# Fitting an antibody to the helix and loops of a UPF0102 protein

How can an antibody grip a surface where greasy and charged groups lie side by side? This site on the UPF0102 protein CMI18_13130, from Opitutae, combines a helix bearing leucine, lysine and arginine with loops rich in aromatic and polar residues. A binder has to cover the nonpolar parts while leaving the polar groups access to water or a bonding partner.

Target sequence: MNPLNPLRALRFFIEAISGRRNFLNLTASEKGRLGEREAERHLKKKGFRIVKRNWRKGHDEIDLICRDQETLVFVEVRTRKDKALVSGYHSVTPKKKRALLRVCKGYLRSRRKYVQHYRFDLVEVRWLEDGKVACLHYENVALFPNRSH

Starting antibody Fv: VH: DVQLQESGPSLVKPSQTLSLTCSVTGDSVESGDWSWIRKFPGNRLEYMGFVNFLDFIYYNPSLKSRISITRDTSKNQYYLDLNSVTTEDTATYYCANDVPQYWGQGTLVTVSA VL: DIVLTQSPATLSVTPGNSVSLSCRASQSVSSFLHWYQQKSHESPRLLIKYASTLESGIPSRFSGSGSGTDFTLSINSVETEDFGMYFCQQFLALPYTFGGGTKLEIK

Predicted starting complex, target first:
């Protein structure tokens, strides 16, 4: 592949040739950005449309806001090492859930029209020992009140 | 295991305000969506409106601003006020959660002189 | 408003036989449709969620199918406790609307 853009060329080599080593040498910020890119690719492949990235209100942030047909989907992306002891579903702390609820409520209140259908999903991006990436998509994770009974 | 129970008068005179209370157990009125629905004689159901955890309130346009839905979180109750009733407002009134999922028992309100 | 038309208005059946109830929407509601049962002197009970998902605690003889505009509630081997009214309801768009109901009665 002949890169026309230095950033694309570097990313291509990171993904294809040096995945194991270059991933270990990346900063936390770089790992997070790569994880969000992989999550976004996964979501688009499933037919989701990206509405917002990194939406913030105050100190709270949600990684992605998407549309899955008639449903608005709030997505938190977690990047994990392959051998995490608990699933991504169980690793979201109560403090983190409260922060996510606040930012998602903020987005919903900011719309001109009432949003009738929405949910919260978790995408866990695991960097495997062989340099491959796995996306584990947990749909409709409990976050919003009266939706987990 | 949400339970809802309507209470209020069974007879209301025309031009008065119909006021109903829904008492909720098993969940908080601060969370989720809390609705009023009525069933007319002849089995026609009408979705009247809701209040939700975003403090958003919806009223069916068919009710023309005669309707008010409010809540009291300290009592875990929410309320329906329907102003200027006529005999055509005679119905069984239900409170319900969500779109709905669980319904109260219903209370028949007759509007009659 | 989205109009839901239920047919037939009344369905007479001998217990043990199977029945199908129809709900037709004036425009697509995707899968945002619930089915309810209401017996005499009781409040409505949710049977089927999102057109086809059986609500917890509902007998497996109930099932739902369809999407878009045409929906069916099926009751396999009707039991005596199944007689009563059945309503469909769309919740895709506000105001949410209900069908006129089908009365299931003993033949």
């Amino acid at each position: 592949m002949n890169p026309l853009n230095p950033l694309r060329a570097l990313r291509f080599f990171i993904e294809a040739i040096s995945g194991r080593r270059n991933f270990l040498n990346l900063t936390a910020s770089e790992k997070g950005r790569l994880g969000e890119r992989e999550a976004e690719r996964h979501l688009k492949k499933k037919g989701f449309r990206i509405v917002k990235r990194n939406w913030r209100k105050g100190h709270d942030e949600i990684d992605l806001i998407c549309r899955d047909q008639e449903t608005l989907v709030f997505v938190e992306v977690r990047t994990r090492k392959d051998k995490a002891l608990v699933s991504g579903y169980h690793s979201v702390t109560p403090k983190k859930k409260r922060a996510l609820l606040r930012v998602c409520k903020g987005y919903l209140r900011s719309r001109r029209k009432y949003v009738q259908h929405y949910r919260f999903d978790l995408v866990e991006v695991r960097w495997l020992e062989d340099g491959k990436v796995a996306c584990l998509h947990y749909e409709n994770v409990a976050l919003f009140p009266n939706r987990s009974h | 295991d949400v339970q809802l129970q309507e209470s209020g008068p069974s007879l209301v005179k025309p031009s008065q305000t119909l006021s109903l209370t829904c008492s909720v157990t098993g969940d908080s009125v601060e969370s989720g969506d809390w609705s009023w629905i009525r069933k007319f004689p002849g089995n026609r159901l009408e979705y009247m409106g809701f209040v939700n955890f975003l403090d958003f309130i919806y009223y069916n346009p068919s009710l023309k601003s005669r309707i008010s839905i409010t809540r009291d979180t300290s009592k875990n109750q929410y309320y329906l006020d329907l102003n200027s009733v006529t005999t055509e407002d005679t119905a069984t009134y239900y409170c319900a959660n969500d779109v709905p999922q669980y319904w109260g028992q219903g209370t028949l309100v007759t509007v009659s002189a | 408003d989205i109009v839901l038309t239920q047919s037939p208005a009344t369905l007479s059946v001998t217990p043990g036989n199977s029945v199908s109830l129809s709900c037709r929407a004036s425009q697509s509601v995707s899968s945002f449709l619930h089915w309810y049962q209401q017996k005499s002197h009781e409040s409505p009970r949710l049977l089927i969620k999102y057109a086809s998902t059986l609500e917890s605690g509902i007998p497996s003889r109930f099932s739902g199918s369809g999407s878009g505009t045409d929906f069916t509630l099926s009751i396999n081997s009707v039991e005596t406790e199944d007689f009563g009214m059945y309503f469909c309801q769309q919740f895709l768009a506000l105001p949410y609307t209900f069908g006129g109901g089908t009365k299931l009665e003993i033949k």

All structures and binding effects described here are computed, and none was measured in an experiment. Residues are numbered sequentially along each chain, not by an antibody scheme. Each round alters the best design so far, called the reference.

## The heavy-chain loops at the helix and the light chain at His117

Heavy-chain Ser31 contacts target Pro145 and Asn146, while Asp33 of the same chain grazes target Tyr114 and Asn146. Heavy-chain Phe50 rests on Tyr114, and heavy-chain Leu54 lies along target Lys105, Leu108 and Arg109. What do heavy-chain S31N, D33R, F50Q and L54P do together?

The modelled interface deteriorates, so the start remains the reference. Heavy-chain Asn31 hydrogen-bonds to target Lys105, and heavy-chain Arg33 and Gln50 to Tyr114. However, heavy-chain Pro54 reaches only Arg109, and heavy-chain Phe53 loses target Tyr118 and Pro145. The lost packing, with possible repulsion between the new arginine and target Arg147, probably outweighs the added bonds.

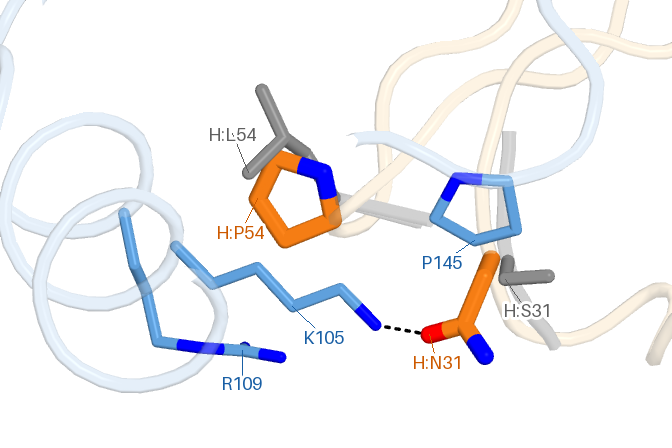
Heavy-chain L54P and S31N, with the old binder laid onto the new pose, show old side chains in gray, new ones in orange and target Lys105, Arg109 and Pro145 in blue. Throughout, dashed lines are the polar contacts of just the one model drawn; the description keeps to bonds found in a majority of the models.

Heavy-chain Phe53 nestles among target Lys105, Tyr118 and Pro145, and light-chain Phe91 holds target His117 by packing and a backbone hydrogen bond. How do heavy-chain S31E, F50Y and F53I fare with light-chain F91I?

They come out far behind in the prediction. No reliable binding arrangement emerges, so new contacts cannot be read. Branched side chains may fill the space of flat rings poorly, but no substitution is isolated.

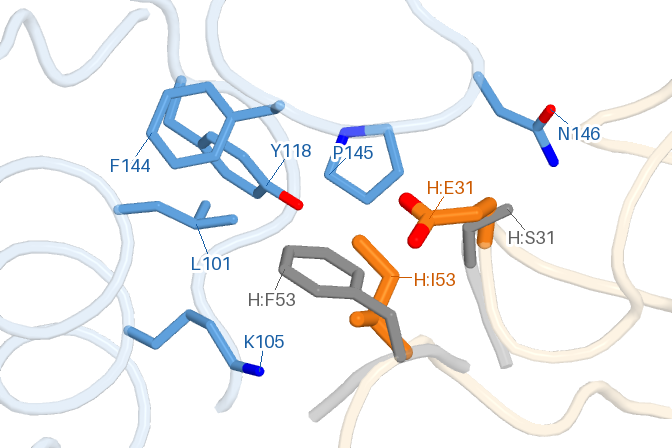
Heavy-chain F53I and S31E are laid onto the earlier pose beside target Lys105, Tyr118 and Pro145.

Light-chain Leu94 lies against target Tyr114 and Gln116. What if light-chain L94Y accompanies heavy-chain F53Y, which adds a hydroxyl to the ring beside target Tyr118?

This is a much poorer predicted binder, with no dependable placement. The hydroxyl may be buried without a partner, or the light-chain tyrosine may be too bulky.

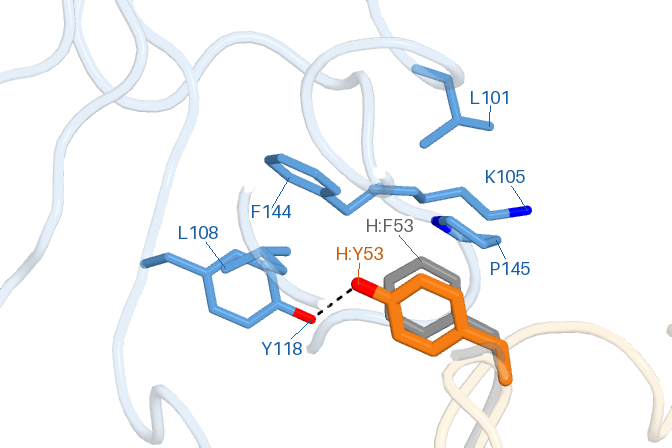
Heavy-chain F53Y appears among target Lys105, Tyr118, Phe144 and Pro145.

Heavy-chain Asp55 only brushes target Arg109. What follows from heavy-chain D55I with light-chain F91S, which removes the ring against target His117?

The pair is predicted to be very harmful, and the binder's position is unresolved. Losing a negative charge near the arginine is one plausible cost, although the serine could also contribute.

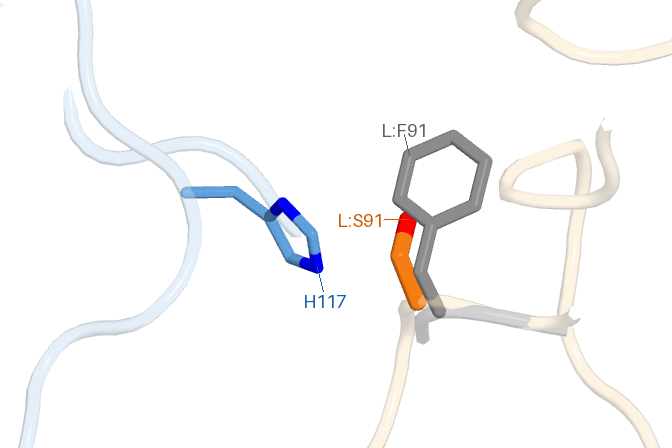
Light-chain F91S is shown beside target His117.

Light-chain Leu92 touches target Glu70 and bonds through its backbone to His117, while light-chain Tyr96 skims target Gln116. How do light-chain L92V and Y96H perform with heavy-chain S31D near target Pro145 and heavy-chain L54W at the helix?

The modelled interface deteriorates sharply, leaving no trustworthy pose. Tryptophan might crowd the helix, but there are no contacts to confirm this.

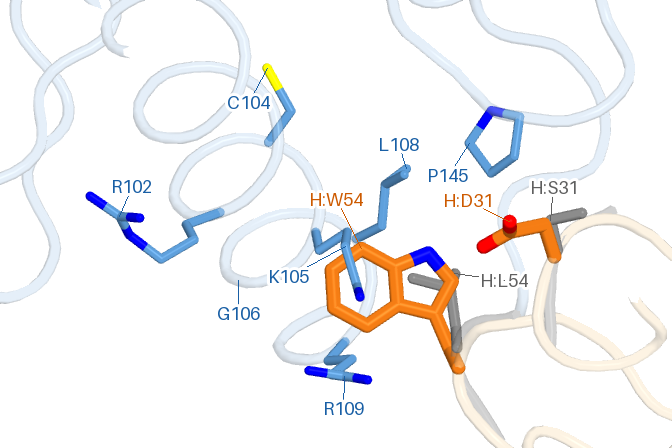
Heavy-chain L54W and S31D are placed on the earlier pose near target Lys105, Leu108, Arg109 and Pro145.

## Around Tyr114, Pro145 and Glu70

Heavy-chain Asp27 hydrogen-bonds to target Asn146, and heavy-chain Phe56 leans on target Tyr114. What is the effect of heavy-chain D27L, L54F and F56Y with light-chain Y96Q?

The set is predicted to be harmless but no real gain, and the reference stays. Heavy-chain Leu27 and Tyr56 keep the old partners. Heavy-chain Phe54 covers the same helix residues and adds a backbone hydrogen bond to Arg109. Light-chain Gln96 makes no lasting contact, though nearby backbone bonds to target Gln116. Preserved packing probably explains the tolerance.

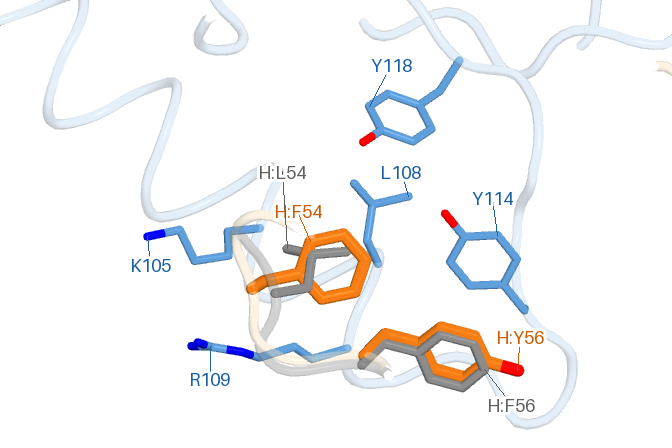
Heavy-chain L54F and F56Y face target Lys105, Leu108, Arg109 and Tyr114.

What does heavy-chain F56W do alone, enlarging the ring that meets target Tyr114?

It comes out behind in the prediction. Tryptophan reaches target Leu108 and Val115 as well as Tyr114, but heavy-chain Asn52 loses its hydrogen bond to Tyr114. The larger ring seems to gain surface by disturbing a neighbour's bond.

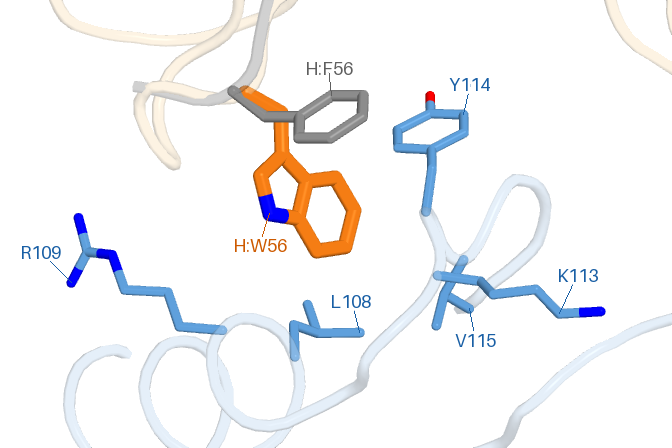
Heavy-chain F56W is drawn with target Leu108, Tyr114 and Val115.

Heavy-chain Asp33 sits at the edge of target Tyr114, heavy-chain Phe53 and Leu54 cover the helix, and light-chain Phe91 meets target His117. What comes of heavy-chain D33Y, F53P and L54T with light-chain F91L?

Predicted binding is far poorer, and no convincing complex forms. Proline and threonine would offer the helix less nonpolar surface, which may account for part of the loss.

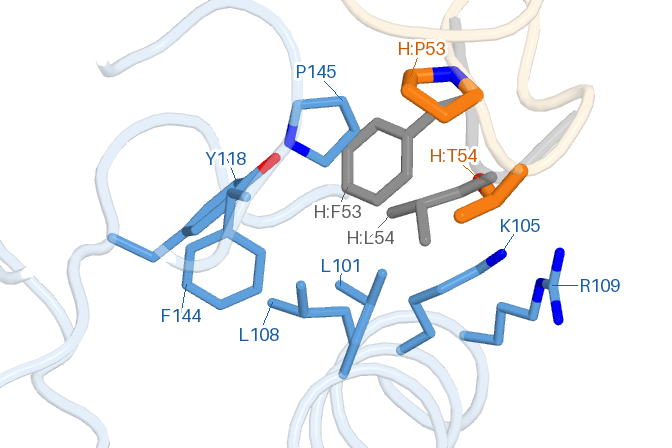
Heavy-chain L54T and F53P are overlaid on the earlier pose with target Lys105, Leu108, Arg109 and Tyr118.

Heavy-chain Gly32 lies just within reach of target Pro145 and Asn146. How does heavy-chain G32Y fare with F53Y, also near Pro145, in the same chain?

The design falls far behind in the prediction, with an uncertain pose. Tyrosine may not fit where glycine sat. Both designs containing F53Y fare badly, which casts suspicion on the hydroxyl without isolating it.

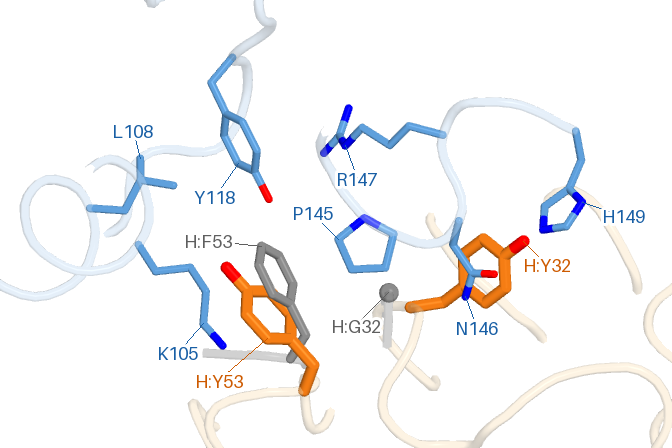
Heavy-chain F53Y and G32Y are set on the earlier pose beside target Tyr118, Pro145 and Asn146.

Light-chain Phe32 presses against target Glu70 and His117. What happens with light-chain F32Y and L94K, the latter replacing the leucine at target Tyr114 and Gln116?

The substitutions are predicted to be strongly harmful, and the binder cannot be placed with confidence. Both add polarity at packing contacts, where shedding water may be costly.

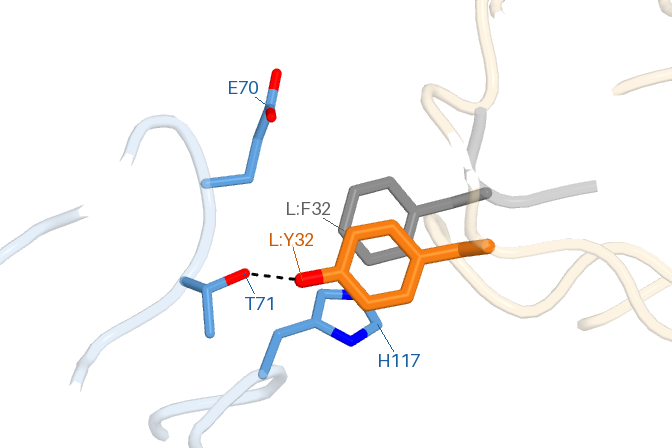
Light-chain F32Y appears with target Glu70, Thr71 and His117.

## Gln116, His117 and the target's C-terminal tail

Light-chain Ala93 scarcely meets target Gln116, while the ring of light-chain Phe91 lies on His117. What do light-chain F91K and A93N bring?

The modelled interface improves, and this design becomes the reference. Light-chain Lys91 keeps the backbone bond to His117 without the ring packing, and light-chain Asn93 remains marginal. Light-chain Tyr96 gains a hydrogen bond to Gln116 and heavy-chain Asp98 meets target Asn146, although heavy-chain Leu54 leaves Arg109. The benefit may be indirect, and neither substitution can claim it alone.

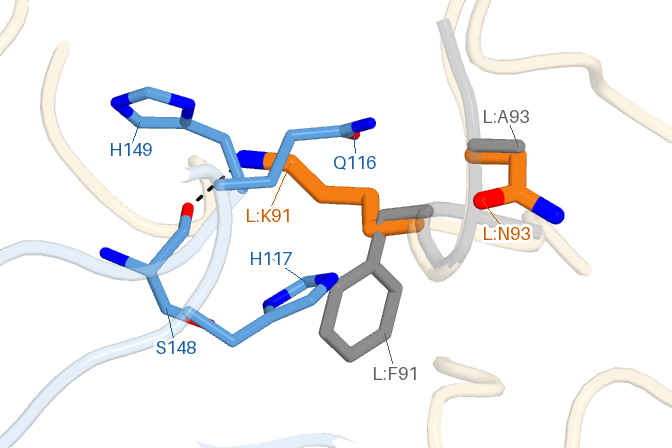
Light-chain F91K and A93N are shown near target Gln116, His117, Ser148 and His149.

In this reference, heavy-chain Asp33 makes only glancing contact with target Ser148. How does heavy-chain D33Q compare?

It is predicted to be helpful and is carried forward. The glutamine hydrogen-bonds to target Tyr114, and the pose shifts. Heavy-chain Phe53 and Val99 now meet target Asn146, with the valine also reaching Arg147, while heavy-chain Asp98 loses its contact. A longer, neutral side chain may let the binder settle closer to the tail without the positive charge that arginine brought here.

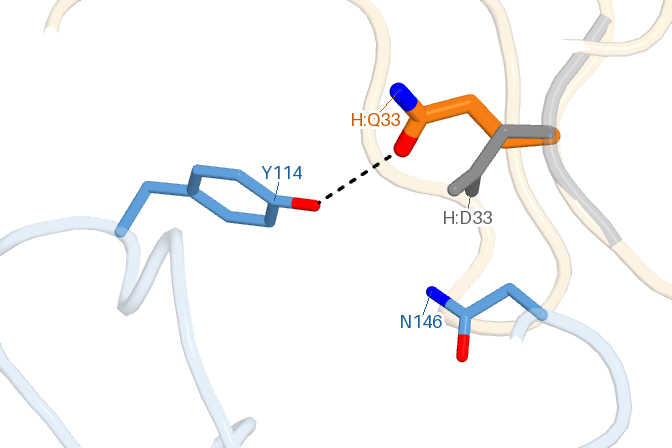
Heavy-chain D33Q is shown with target Tyr114 and Asn146, the old binder laid onto the new pose.

Heavy-chain Phe53 now touches target Lys105, Tyr118, Phe144, Pro145 and Asn146, and heavy-chain Leu54 touches Lys105 and Leu108. What results from heavy-chain F53H and L54V?

The variant is a far poorer predicted binder, with no settled pose. A smaller, more polar ring and a shorter neighbour probably leave this largely nonpolar patch underfilled.

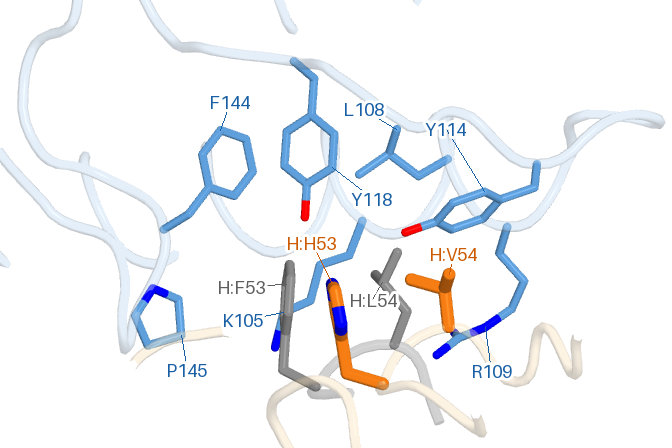
Heavy-chain F53H and L54V are drawn among target Lys105, Leu108, Tyr118 and Pro145.

Heavy-chain Ser31 now only grazes target Pro145, and light-chain Leu92 still contacts target Glu70 and His117. How do heavy-chain S31Q and light-chain L92I fare?

They come out behind in the prediction. The glutamine rests on Pro145, the isoleucine keeps the leucine's contacts, and heavy-chain Asn97 bonds to target Asn146 as heavy-chain Phe53 loses touch with it. These contacts do not clearly explain the decline.

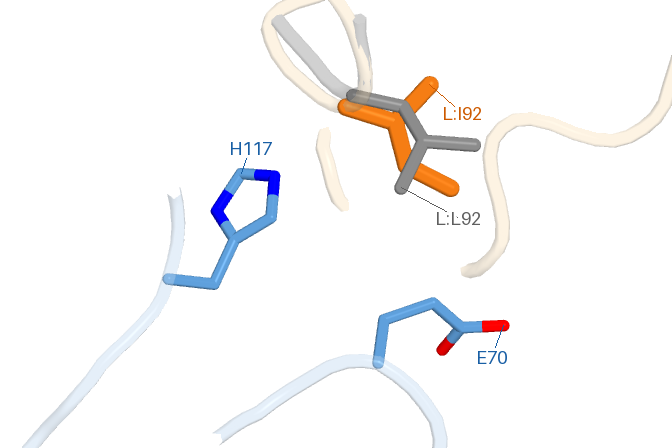
Light-chain L92I is shown beside target Glu70 and His117.

Heavy-chain Val99 lies along target Asn146, Arg147 and Ser148, while heavy-chain Asp98 has no stable partner. What happens when heavy-chain D98N and V99G join heavy-chain S31D and F56Y, at target Pro145 and Tyr114 respectively?

The design comes out ahead in the prediction and becomes the reference. Heavy-chain Asp31, Tyr56 and Asn98 rest against target Pro145, Tyr114 and Asn146 respectively, although heavy-chain Gln33 loses its bond to Tyr114. The glycine hardly touches target His149, but light-chain His34 and Leu46 now pack around that histidine, and light-chain Tyr36 hydrogen-bonds to it. Removing the valine may open room for the tail, though the substitutions are not tested separately.

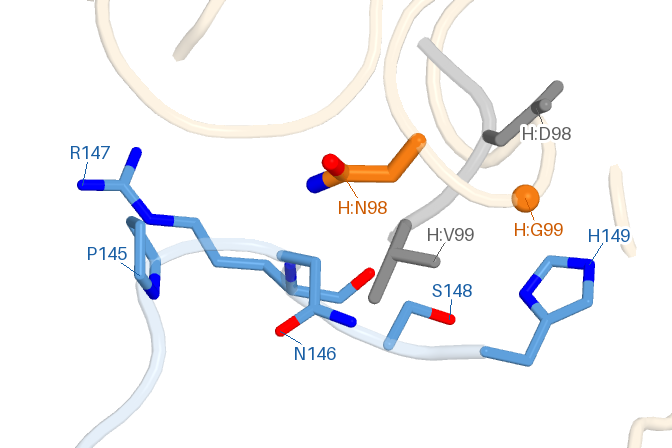
Heavy-chain V99G and D98N appear along target Asn146, Arg147, Ser148 and His149.

## The whole interface

The best design carries light-chain F91K and A93N with heavy-chain S31D, D33Q, F56Y, D98N and V99G. It is a far better predicted binder than the start, and its interface is modelled with confidence.

Its sequence: VH: DVQLQESGPSLVKPSQTLSLTCSVTGDSVEDGQWSWIRKFPGNRLEYMGFVNFLDYIYYNPSLKSRISITRDTSKNQYYLDLNSVTTEDTATYYCANNGPQYWGQGTLVTVSA VL: DIVLTQSPATLSVTPGNSVSLSCRASQSVSSFLHWYQQKSHESPRLLIKYASTLESGIPSRFSGSGSGTDFTLSINSVETEDFGMYFCQQKLNLPYTFGGGTKLEIK

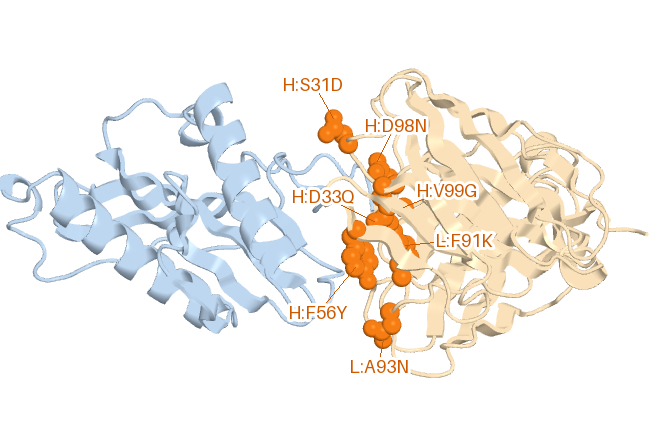
The whole final complex shows the target in pale blue, the binder in pale orange and side chains that differ from the start as orange spheres.

At the target's helix, the predictions favor heavy-chain Phe53 beside a substantial nonpolar residue at position 54, either leucine or, in one combination, phenylalanine. Heavy-chain Asp55 adds a salt bridge to target Arg109. Around target Tyr114, they favor heavy-chain Phe50, a hydrogen bond from heavy-chain Asn52, and phenylalanine or tyrosine at heavy-chain position 56. Glutamine is preferred to aspartate at heavy-chain position 33.

Light-chain Phe32, Leu92 and Leu94 supply nonpolar packing across target Glu70, Tyr114, Gln116 and His117. Light-chain position 91 needs no ring, since lysine keeps the backbone bond to His117 and also bonds to the backbone of target His149. The tail appears to suit a small residue at heavy-chain position 99, with light-chain His34, Tyr36, Leu46, Lys49 and Tyr50 surrounding its terminal histidine.

The predictions argue directly against tryptophan at heavy-chain position 56. On evidence from combined substitutions only, they also discourage replacing heavy-chain Phe53 or light-chain Leu94, and shrinking heavy-chain Leu54 or enlarging it to tryptophan.